Engineer: The target is SrrA, a bacterial transcriptional regulatory protein, and the binder is a nanobody of 119 residues. Both chains are numbered sequentially from their first residue, so the nanobody numbers follow no antibody scheme.
The target sequence, possibly one domain of the protein: MTVTAAGQVVSLTVREFEILALLMSNPQKVFTRAQLYEEVWGEEFFGDDNTVNVHVSNLRSKLNRACGTEYIKTVWGIGFKMNEL
The starting nanobody: QVQLQESGGGLVQAGGSLRLSCAASGSTDTINIVGWYRQAPGKLRELVAAISSSGGTYYADSVKGRFTISRDNAKNTVYLQMNSLKAEDTAVYYCNALSLIDVKLYVYWGQGTQVTVSS

This is the structural model for those sequences.
Amino acid sequence: MTVTAAGQVVSLTVREFEILALLMSNPQKVFTRAQLYEEVWGEEFFGDDNTVNVHVSNLRSKLNRACGTEYIKTVWGIGFKMNEL
Amino acid sequence: QVQLQESGGGLVQAGGSLRLSCAASGSTDTINIVGWYRQAPGKLRELVAAISSSGGTYYADSVKGRFTISRDNAKNTVYLQMNSLKAEDTAVYYCNALSLIDVKLYVYWGQGTQVTVSS
Repeated sequence: MTVTAAGQVVSLTVREFEILALLMSNPQKVFTRAQLYEEVWGEEFFGDDNTVNVHVSNLRSKLNRACGTEYIKTVWGIGFKMNEL
Repeated sequence: QVQLQESGGGLVQAGGSLRLSCAASGSTDTINIVGWYRQAPGKLRELVAAISSSGGTYYADSVKGRFTISRDNAKNTVYLQMNSLKAEDTAVYYCNALSLIDVKLYVYWGQGTQVTVSS
């Protein structure tokens, strides 16, 4: 029998939403933590702030629960992107 | 709201081809990503391919070079062209759409279409 057309809804914080929107708009681009911070928070990044990592971690958990897959890839030493594969 | 209707599944011999279709209706201009997932019995559902509204694509390693995802915006339809099919590709294939609106992520699933690859 058919699955209903009704969707699931995942509530995001404003920061999670803005990070995801930015990653989705350029899915092949690797964004550094500084780029994400400055685009999303609108402030200069000082290099010692773990804020982006925490928000990306929370966003990953929400996406994994909703879709069962890893949509965000960590590019170690550089930053984050949508999963390129 | 978005509705997804899959078609194009069926039985095919190994080495053959199928094209799956995912027709979207409703608020289709809000869709950011359309993906094809598959789930074989006793296995977790896995993302096979995805296409973004900007045209970027993703493929799982197991299907690279054999599967192609594409979009026809005039028909609001996303296709998965599956070539050189193998028995391991046997699964139910699901279309999935993600819409990111107003601090919410909307996740839509189709009903699934069976693909069976025989030796």
How does this design sit on the target?

Analyst: Mostly through CDR3. The backbones of binder V103, L105 and V107 hydrogen-bond to the backbones of target L12, V10 and Q8, so the loop runs along a target strand. Binder L100 sits among target F17, L20, A21 and M24. At another edge, binder Y58 in CDR2 covers target N83, E84 and L85, while CDR1 residues N32 and I33 rest on target M24. Framework Y37 reaches target T69 and Y71. Every structure and every outcome we discuss is a model's prediction; nothing has been measured.

Engineer: The starting design is the incumbent, then. The first variant changes three CDR3 residues. D102 only grazes target F17, V103 bonds to L12 through its backbone and covers V14 and F17, and L105 bonds to V10 through its backbone. Say we engineer D102Y, V103F and L105T into the binder. Gain, loss, or no real change in binding?

Analyst: A predicted loss, so the incumbent stays. The model gives no trustworthy placement for the new side chains. L105T trades a greasy side chain for a smaller, polar one, which may contribute, but the three substitutions can't be separated.

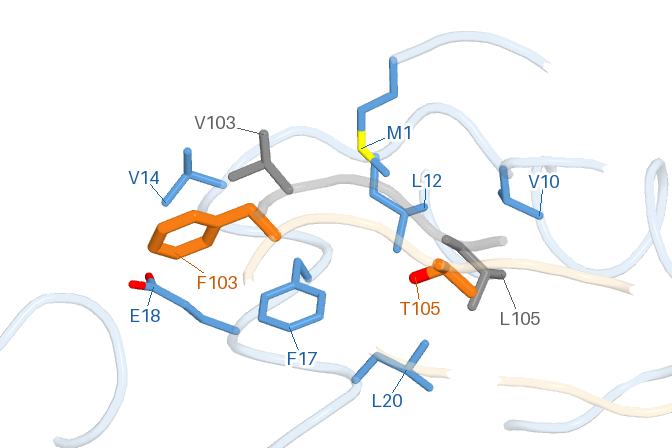
Close-up of binder substitutions L105T and V103F, old side chains gray and new ones orange, with target residues M1, V10, L12, V14, F17, E18 and L20 in blue. The close-ups each come from a single predicted structure, whose polar contacts are dashed; the discussion ignores those that don't recur across predictions.

Engineer: Next, two CDR2 residues and one in CDR3. G56 brushes target P27, Y58 covers N83, E84 and L85, and Y108 rests on G7. Tell me what G56T, Y58F and Y108Q together do to affinity for the target.

Analyst: They lower it, by prediction, and the incumbent stays. No dependable arrangement comes back, so the new contacts are unknown. Y58F keeps the ring and loses only a polar hydroxyl, yet nothing here shows which substitution matters.

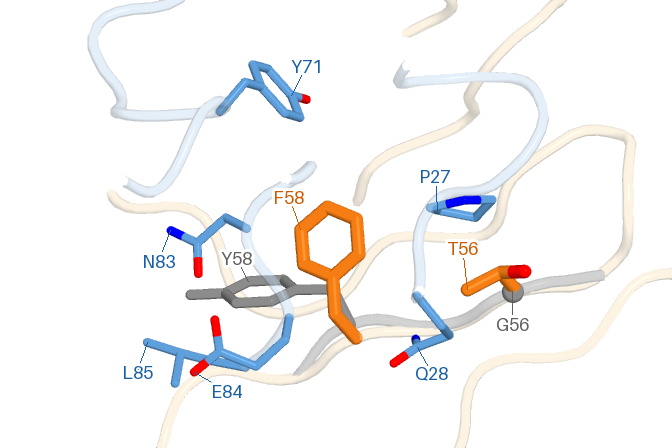
Close-up of binder substitutions Y58F and G56T, laid onto the earlier design's pose, with target residues P27, Q28, Y71, N83, E84 and L85.

Engineer: Now I33 in CDR1, which touches target M24, with two CDR3 residues: L100, set among F17, L20, A21 and M24, and Y106, which lies against V9. Claim: the I33L, L100Y, Y106T variant is a better binder than the incumbent. Agree or disagree?

Analyst: Disagree; it is predicted to bind worse, and the incumbent holds. The interface can't be placed reliably. L100Y probably hurts by bringing a bulkier, partly polar side chain to a nonpolar cluster, though its partners may share the blame.

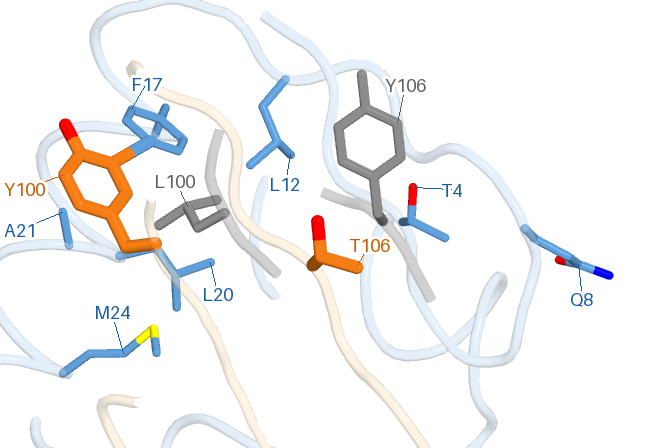
Close-up of binder substitutions L100Y and Y106T, with target residues T4, Q8, L12, F17, L20, A21 and M24.

Engineer: A single substitution in CDR3 now. V103 bonds to target L12 through its backbone and covers V14 and F17. For my report I need a short answer: what is the expected effect of V103Y on binding?

Analyst: Expected to have essentially no effect, so the incumbent is kept. Y103 retains the backbone bond to L12 and still covers V14 and F17. Elsewhere, binder Y37 and L47 lose their packing against target T69. The aromatic ring seems to suit this nonpolar patch about as well as valine does.

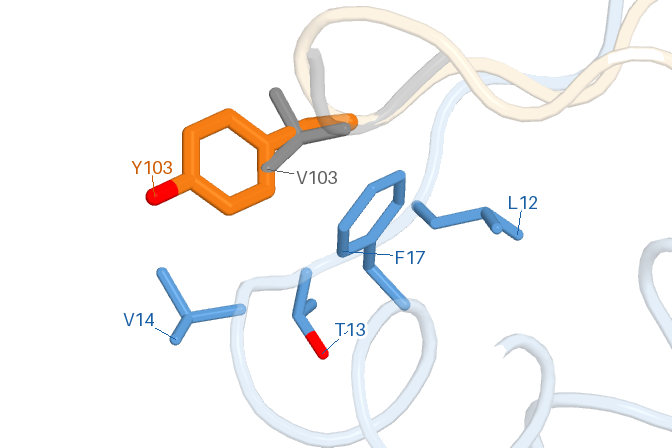
Close-up of binder substitution V103Y, with target residues L12, T13, V14 and F17.

Engineer: Y59 in CDR2 just reaches target L85. In CDR3, L98 touches M24 and Y71, and Y106 lies on V9. Tell me if Y59W, L98Y and Y106K compromise binding.

Analyst: Yes, binding is predicted to be compromised, and the incumbent remains. The model doesn't commit to a position for the altered residues. L98Y may be too bulky beside M24 and Y71, but that is one suspect among three.

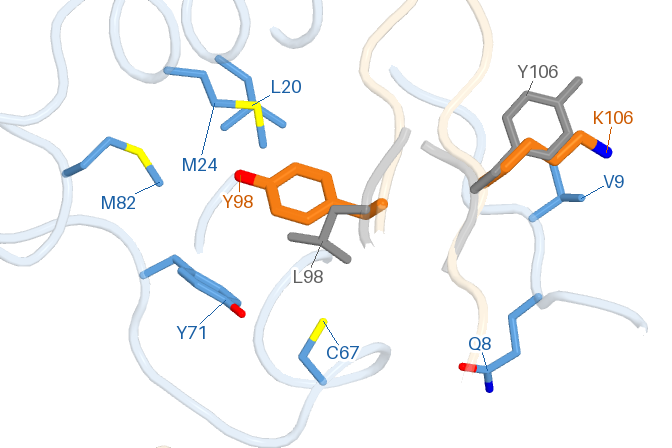
Close-up of binder substitutions L98Y and Y106K, laid onto the earlier design's pose, with target residues Q8, V9, L20, M24, C67, Y71 and M82.

Engineer: Staying in CDR3, with the same old contacts: L98 on target M24 and Y71, L100 among F17, L20, A21 and M24, and Y106 on V9. How do L98I, L100S and Y106Q alter the way the binder recognises the target?

Analyst: Recognition is predicted to worsen, so the incumbent stands. No believable set of new contacts emerges. L100S likely costs something, since a small polar side chain can't fill the greasy space leucine occupies. The shares of the other two remain unknown.

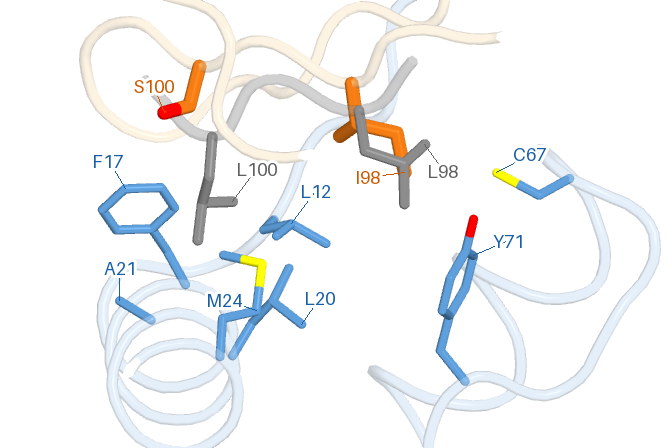
Close-up of binder substitutions L100S and L98I, with target residues L12, F17, L20, A21, M24, C67 and Y71.

Engineer: L105 alone, then. Its backbone bonds to target V10 in the middle of the CDR3 stretch. Say we engineer L105G into the binder. Gain, loss, or no real change in binding?

Analyst: A predicted loss, and here a single substitution is responsible. The incumbent stays. The bond to V10 can't be confirmed, because the modelled interface is no longer reliable. Glycine has no side chain, so the loss of leucine's nonpolar bulk is a plausible cause.

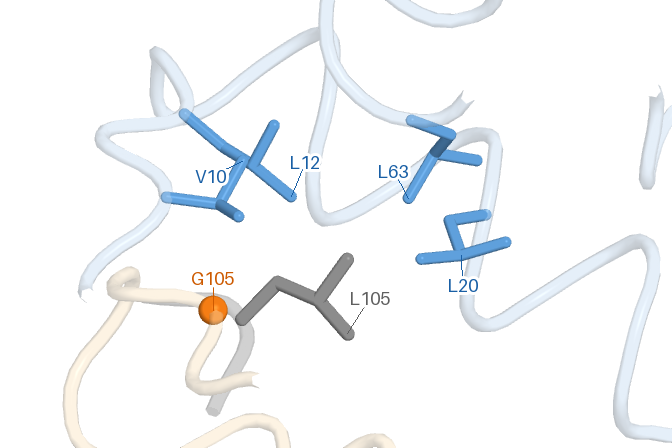
Close-up of binder substitution L105G, with target residues V10, L12, L20 and L63.

Engineer: Three more in CDR3. N96 skims target Y71, V103 bonds to L12 and covers V14 and F17, and Y106 lies on V9. Tell me what N96I, V103T and Y106A do to affinity for the target.

Analyst: Together they are predicted to lower it, leaving the incumbent in place. The new side chains have no trustworthy positions. Y106A leaves much less surface to cover V9, which may matter, but the set doesn't isolate it.

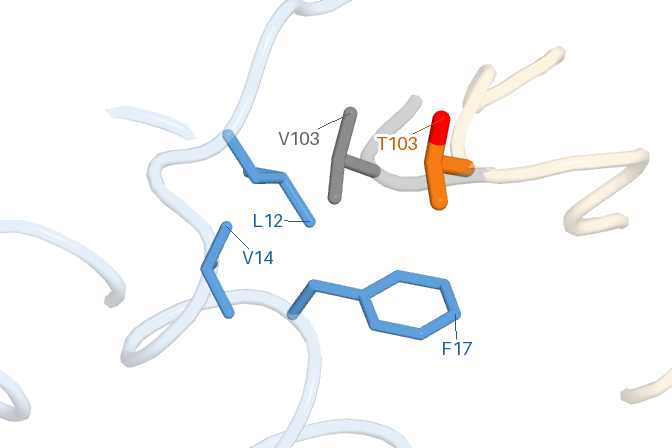
Close-up of binder substitution V103T, laid onto the earlier design's pose, with target residues L12, V14 and F17.

Engineer: Back to CDR2 with one substitution. Y58 covers target N83, E84 and L85. Claim: the Y58K variant is a better binder than the incumbent. Agree or disagree?

Analyst: Agree; it is predicted to bind far better, and it becomes the incumbent. K58 still covers E84 and L85 and adds a salt bridge to E84. Binder L105 now packs on target V10 and L12, although V103 loses its backbone bond to L12. The likely reason is charge: positive lysine meets negative glutamate.

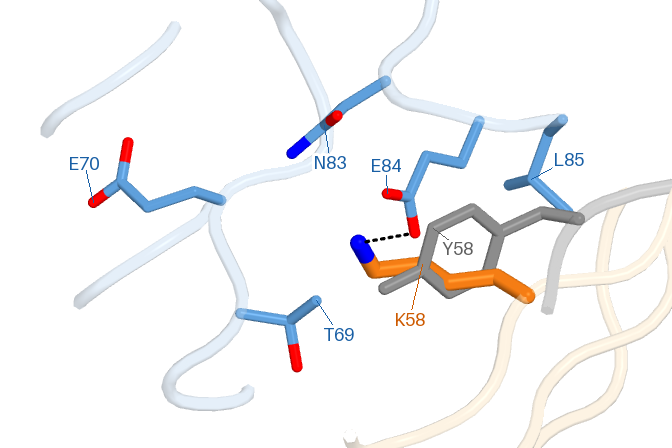
Close-up of binder substitution Y58K, with target residues T69, E70, N83, E84 and L85.

Engineer: So K58 is carried forward. In CDR3, V103 now covers target V14 and F17, V107 bonds to Q8 through its backbone, and Y108 rests on G7. For my report I need a short answer: what is the expected effect of V103Y, V107S and Y108R on binding?

Analyst: Expected to enhance it, plainly, and all three join the incumbent. Y103 covers V14 and F17, and its backbone bonds to L12. S107 keeps the backbone bond to Q8, while its side chain also bonds to the backbone of A66. R108 merely skims the strand from A6 to V9. Serine's polar side chain may help, but the gain belongs to the set.

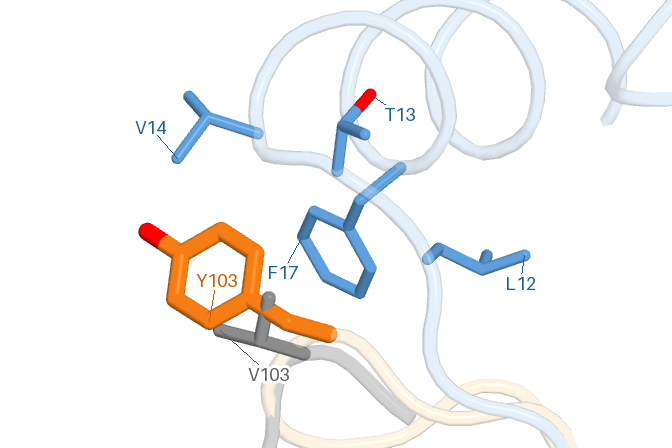
Close-up of binder substitution V103Y, with target residues L12, T13, V14 and F17.

Engineer: From this incumbent, N32 in CDR1 touches target M24. In CDR3, N96 grazes C67, and L105 bonds to V10 through its backbone while packing on L12, L63 and A66. Tell me if N32Y, N96K and L105I compromise binding.

Analyst: Yes, binding is predicted to be badly compromised, so the incumbent is unchanged. The modelled contacts can't be trusted. L105I keeps leucine's size and polarity but changes its shape, which may fit less well; the contacts don't settle which substitution does the damage.

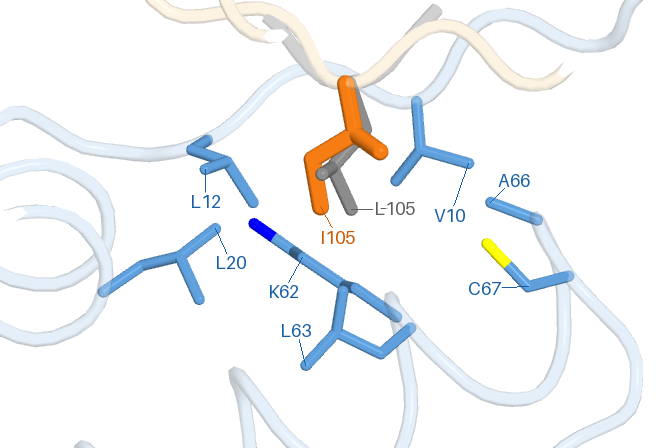
Close-up of binder substitution L105I, with target residues V10, L12, L20, K62, L63, A66 and C67.

Engineer: S54 in CDR2 skims target P27 and L85. In CDR3, Y103 covers V14 and F17 with a backbone bond to L12, and Y106 lies on V9. How do S54G, Y103F and Y106I alter the way the binder recognises the target?

Analyst: Recognition is predicted to improve, plainly, and the set enters the incumbent. F103 keeps all of Y103's contacts, I106 still covers V9, and G54 has no lasting contact. Binder L105 also gains contact with target K62. A fully nonpolar side chain at 106 may suit V9, though no substitution can be credited alone.

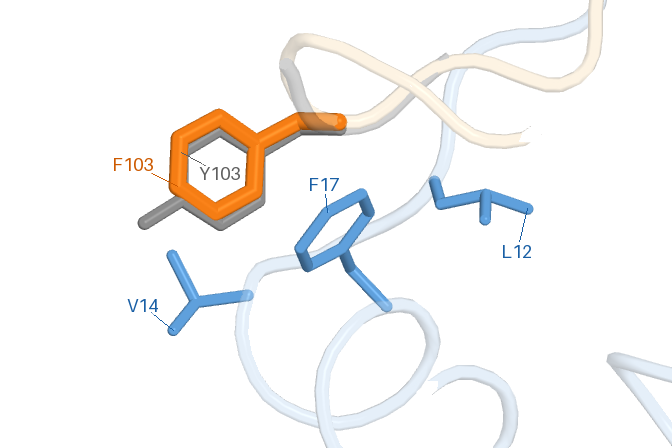
Close-up of binder substitution Y103F, with target residues L12, V14 and F17.

Engineer: In the new incumbent, CDR1's I33 rests on target Y71 and L85. In CDR3, N96 brushes C67 and I101 brushes F17. Say we engineer I33V, N96D and I101M into the binder. Gain, loss, or no real change in binding?

Analyst: A large predicted loss; the incumbent stays. The model offers no firm placement for these residues. I33V trims some nonpolar surface, but so small a change hardly explains the size of the drop.

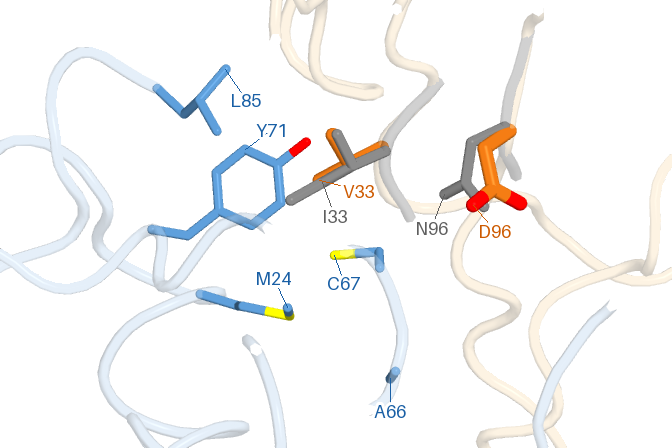
Close-up of binder substitutions I33V and N96D, laid onto the earlier design's pose, with target residues M24, A66, C67, Y71 and L85.

Engineer: This variant restores the starting residues at three positions. K58 in CDR2 covers target E84 and L85 and forms a salt bridge with E84. In CDR3, I106 lies on V9, and R108 lightly touches the stretch from A5 to V9. Tell me what K58Y, I106Y and R108Y do to affinity for the target.

Analyst: They are predicted to lower it greatly, so the incumbent stays. The interface is still modelled clearly: Y58 covers N83 and E84 without a salt bridge, Y106 remains on V9, and Y108 skims A6 and G7. Losing the charge pairing with E84 is the likeliest cause, with the other two possibly adding to it.

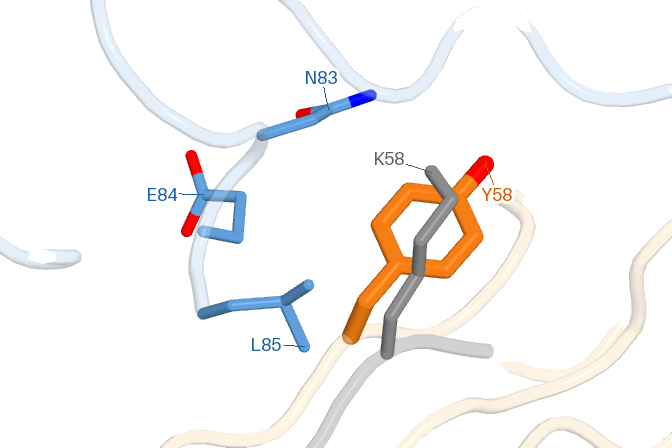
Close-up of binder substitution K58Y, with target residues N83, E84 and L85.

Engineer: L105 alone again, in CDR3. Its backbone bonds to target V10, and its side chain packs on L12, K62, L63 and A66. Claim: the L105Y variant is a better binder than the incumbent. Agree or disagree?

Analyst: Disagree; it is predicted to bind far worse, and the incumbent remains. No reliable contacts survive for Y105. Tyrosine is probably too large, and its hydroxyl too polar, for the place leucine fills.

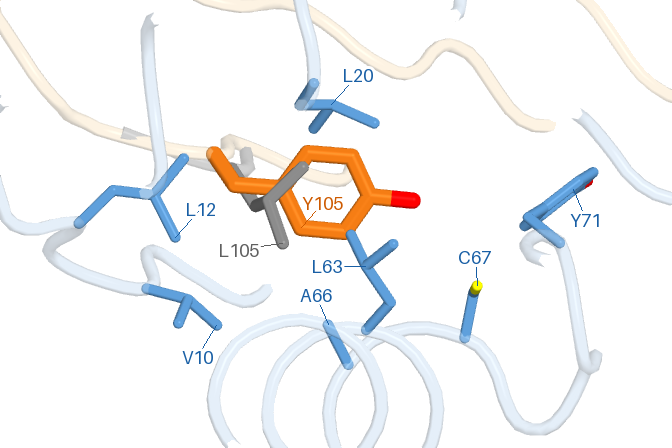
Close-up of binder substitution L105Y, with target residues V10, L12, L20, L63, A66, C67 and Y71.

Engineer: G56 in CDR2 skims target E84 and L85, and K58 beside it holds the salt bridge to E84. In CDR3, S107 bonds to Q8 through its backbone and to the backbone of A66 through its side chain. For my report I need a short answer: what is the expected effect of G56A, K58R and S107N on binding?

Analyst: Expected to diminish it greatly; the incumbent stays. Yet many contacts persist. A56 packs on P27 and L85, and N107 keeps both hydrogen bonds. R58 covers E84 and L85 and bonds to the backbone of E70, but the salt bridge to E84 is gone. That loss may contribute, though the contacts don't fully explain so large a drop.

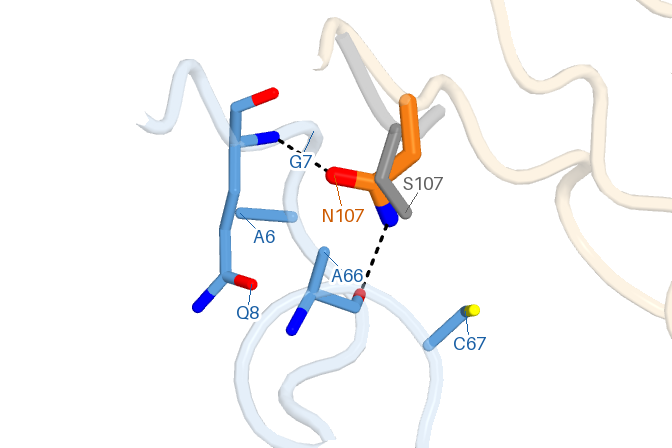
Close-up of binder substitution S107N, with target residues A6, G7, Q8, A66 and C67.

Engineer: G56 skims target E84 and L85, S107 bonds to Q8 and A66, and R108 lightly touches A5 through V9. Tell me if G56K, S107D and R108F compromise binding.

Analyst: Yes, severely, by prediction, and the incumbent is kept. The altered residues can't be located with confidence. S107D puts a negative charge where a small neutral side chain bonded to A66, a possible cause that this set can't isolate.

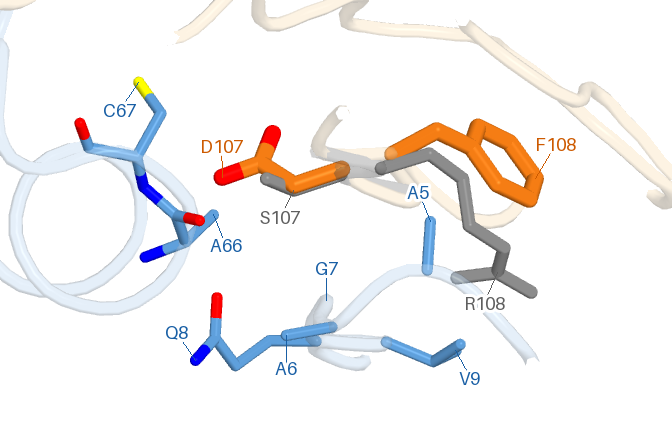
Close-up of binder substitutions S107D and R108F, laid onto the earlier design's pose, with target residues A5, A6, G7, Q8, V9, A66 and C67.

Engineer: I33 in CDR1 rests on target Y71 and L85. In CDR3, I101 brushes F17, and K104 lies against V9. How do I33P, I101R and K104Y alter the way the binder recognises the target?

Analyst: Recognition is predicted to worsen greatly, so the incumbent holds. The model finds no steady interface to read. I101R sets a charge beside nonpolar F17, which may be unfavorable, but any of the three could be responsible.

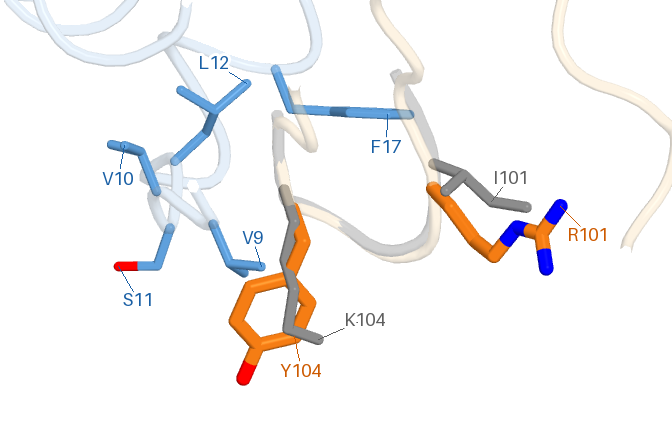
Close-up of binder substitutions K104Y and I101R, with target residues V9, V10, S11, L12 and F17.

Engineer: Three in CDR2: A50 packs on target Y71, S52 packs on L85, and Y59 grazes E84. Say we engineer A50G, S52R and Y59R into the binder. Gain, loss, or no real change in binding?

Analyst: A large predicted loss, and the incumbent stays. The new contacts are unresolved. S52R replaces a small side chain with a long, charged one next to nonpolar L85, which may not fit, though the effect can't be divided among the three.

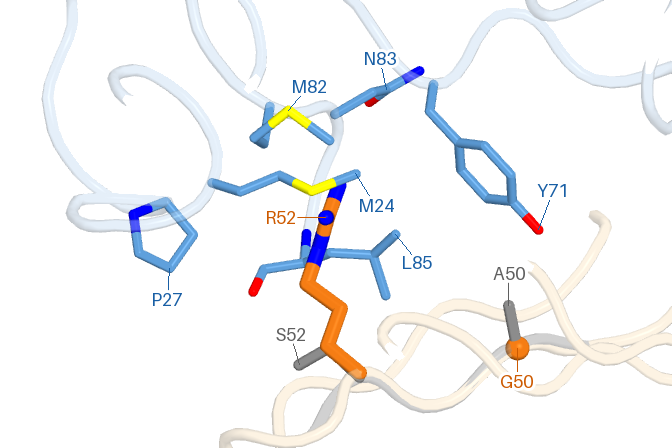
Close-up of binder substitutions S52R and A50G, laid onto the earlier design's pose, with target residues M24, P27, Y71, M82, N83 and L85.

Engineer: Which design is the overall best?

Analyst: The incumbent that gained S54G, Y103F and Y106I. Relative to the start it carries S54G, Y58K, V103F, Y106I, V107S and Y108R, and it is predicted to bind far better.
The final sequence: QVQLQESGGGLVQAGGSLRLSCAASGSTDTINIVGWYRQAPGKLRELVAAISSGGGTKYADSVKGRFTISRDNAKNTVYLQMNSLKAEDTAVYYCNALSLIDFKLISRWGQGTQVTVSS

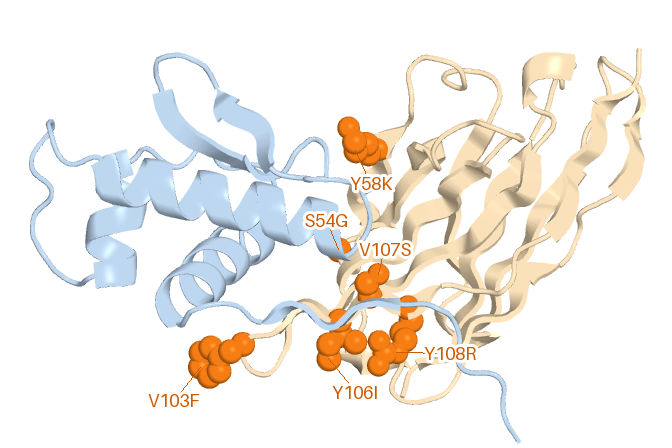
The whole final complex, target pale blue and binder pale orange, with side chains that differ from the start shown as orange spheres.

Engineer: What does this target want from a binder?

Analyst: The predictions favor a CDR3 that runs along the target strand, with leucine at its center. At L105, glycine and tyrosine each fail alone, and threonine and isoleucine appear only in losing sets. Keep L100 nonpolar for target F17, L20, A21 and M24; tyrosine and serine there both came in losing sets, as did both replacements of L98.

At 58, favor lysine to pair with target E84. That is the clearest single gain, and arginine is no proven substitute, since its set lost. At 103, a nonpolar or aromatic side chain suits target V14 and F17: valine and tyrosine are about equal when tested alone, and phenylalanine is in the final design, although it also appeared in one losing set.

More tentatively, favor isoleucine at 106 against target V9, and serine at 107, where it bonds to A66. Both came in with other substitutions. Avoid polar or undersized residues at the greasy contacts, bulk at 105, and loss of the positive charge at 58. Be wary of altering I33, A50 and S52, whose changes appeared only in losing sets, so their separate roles remain open.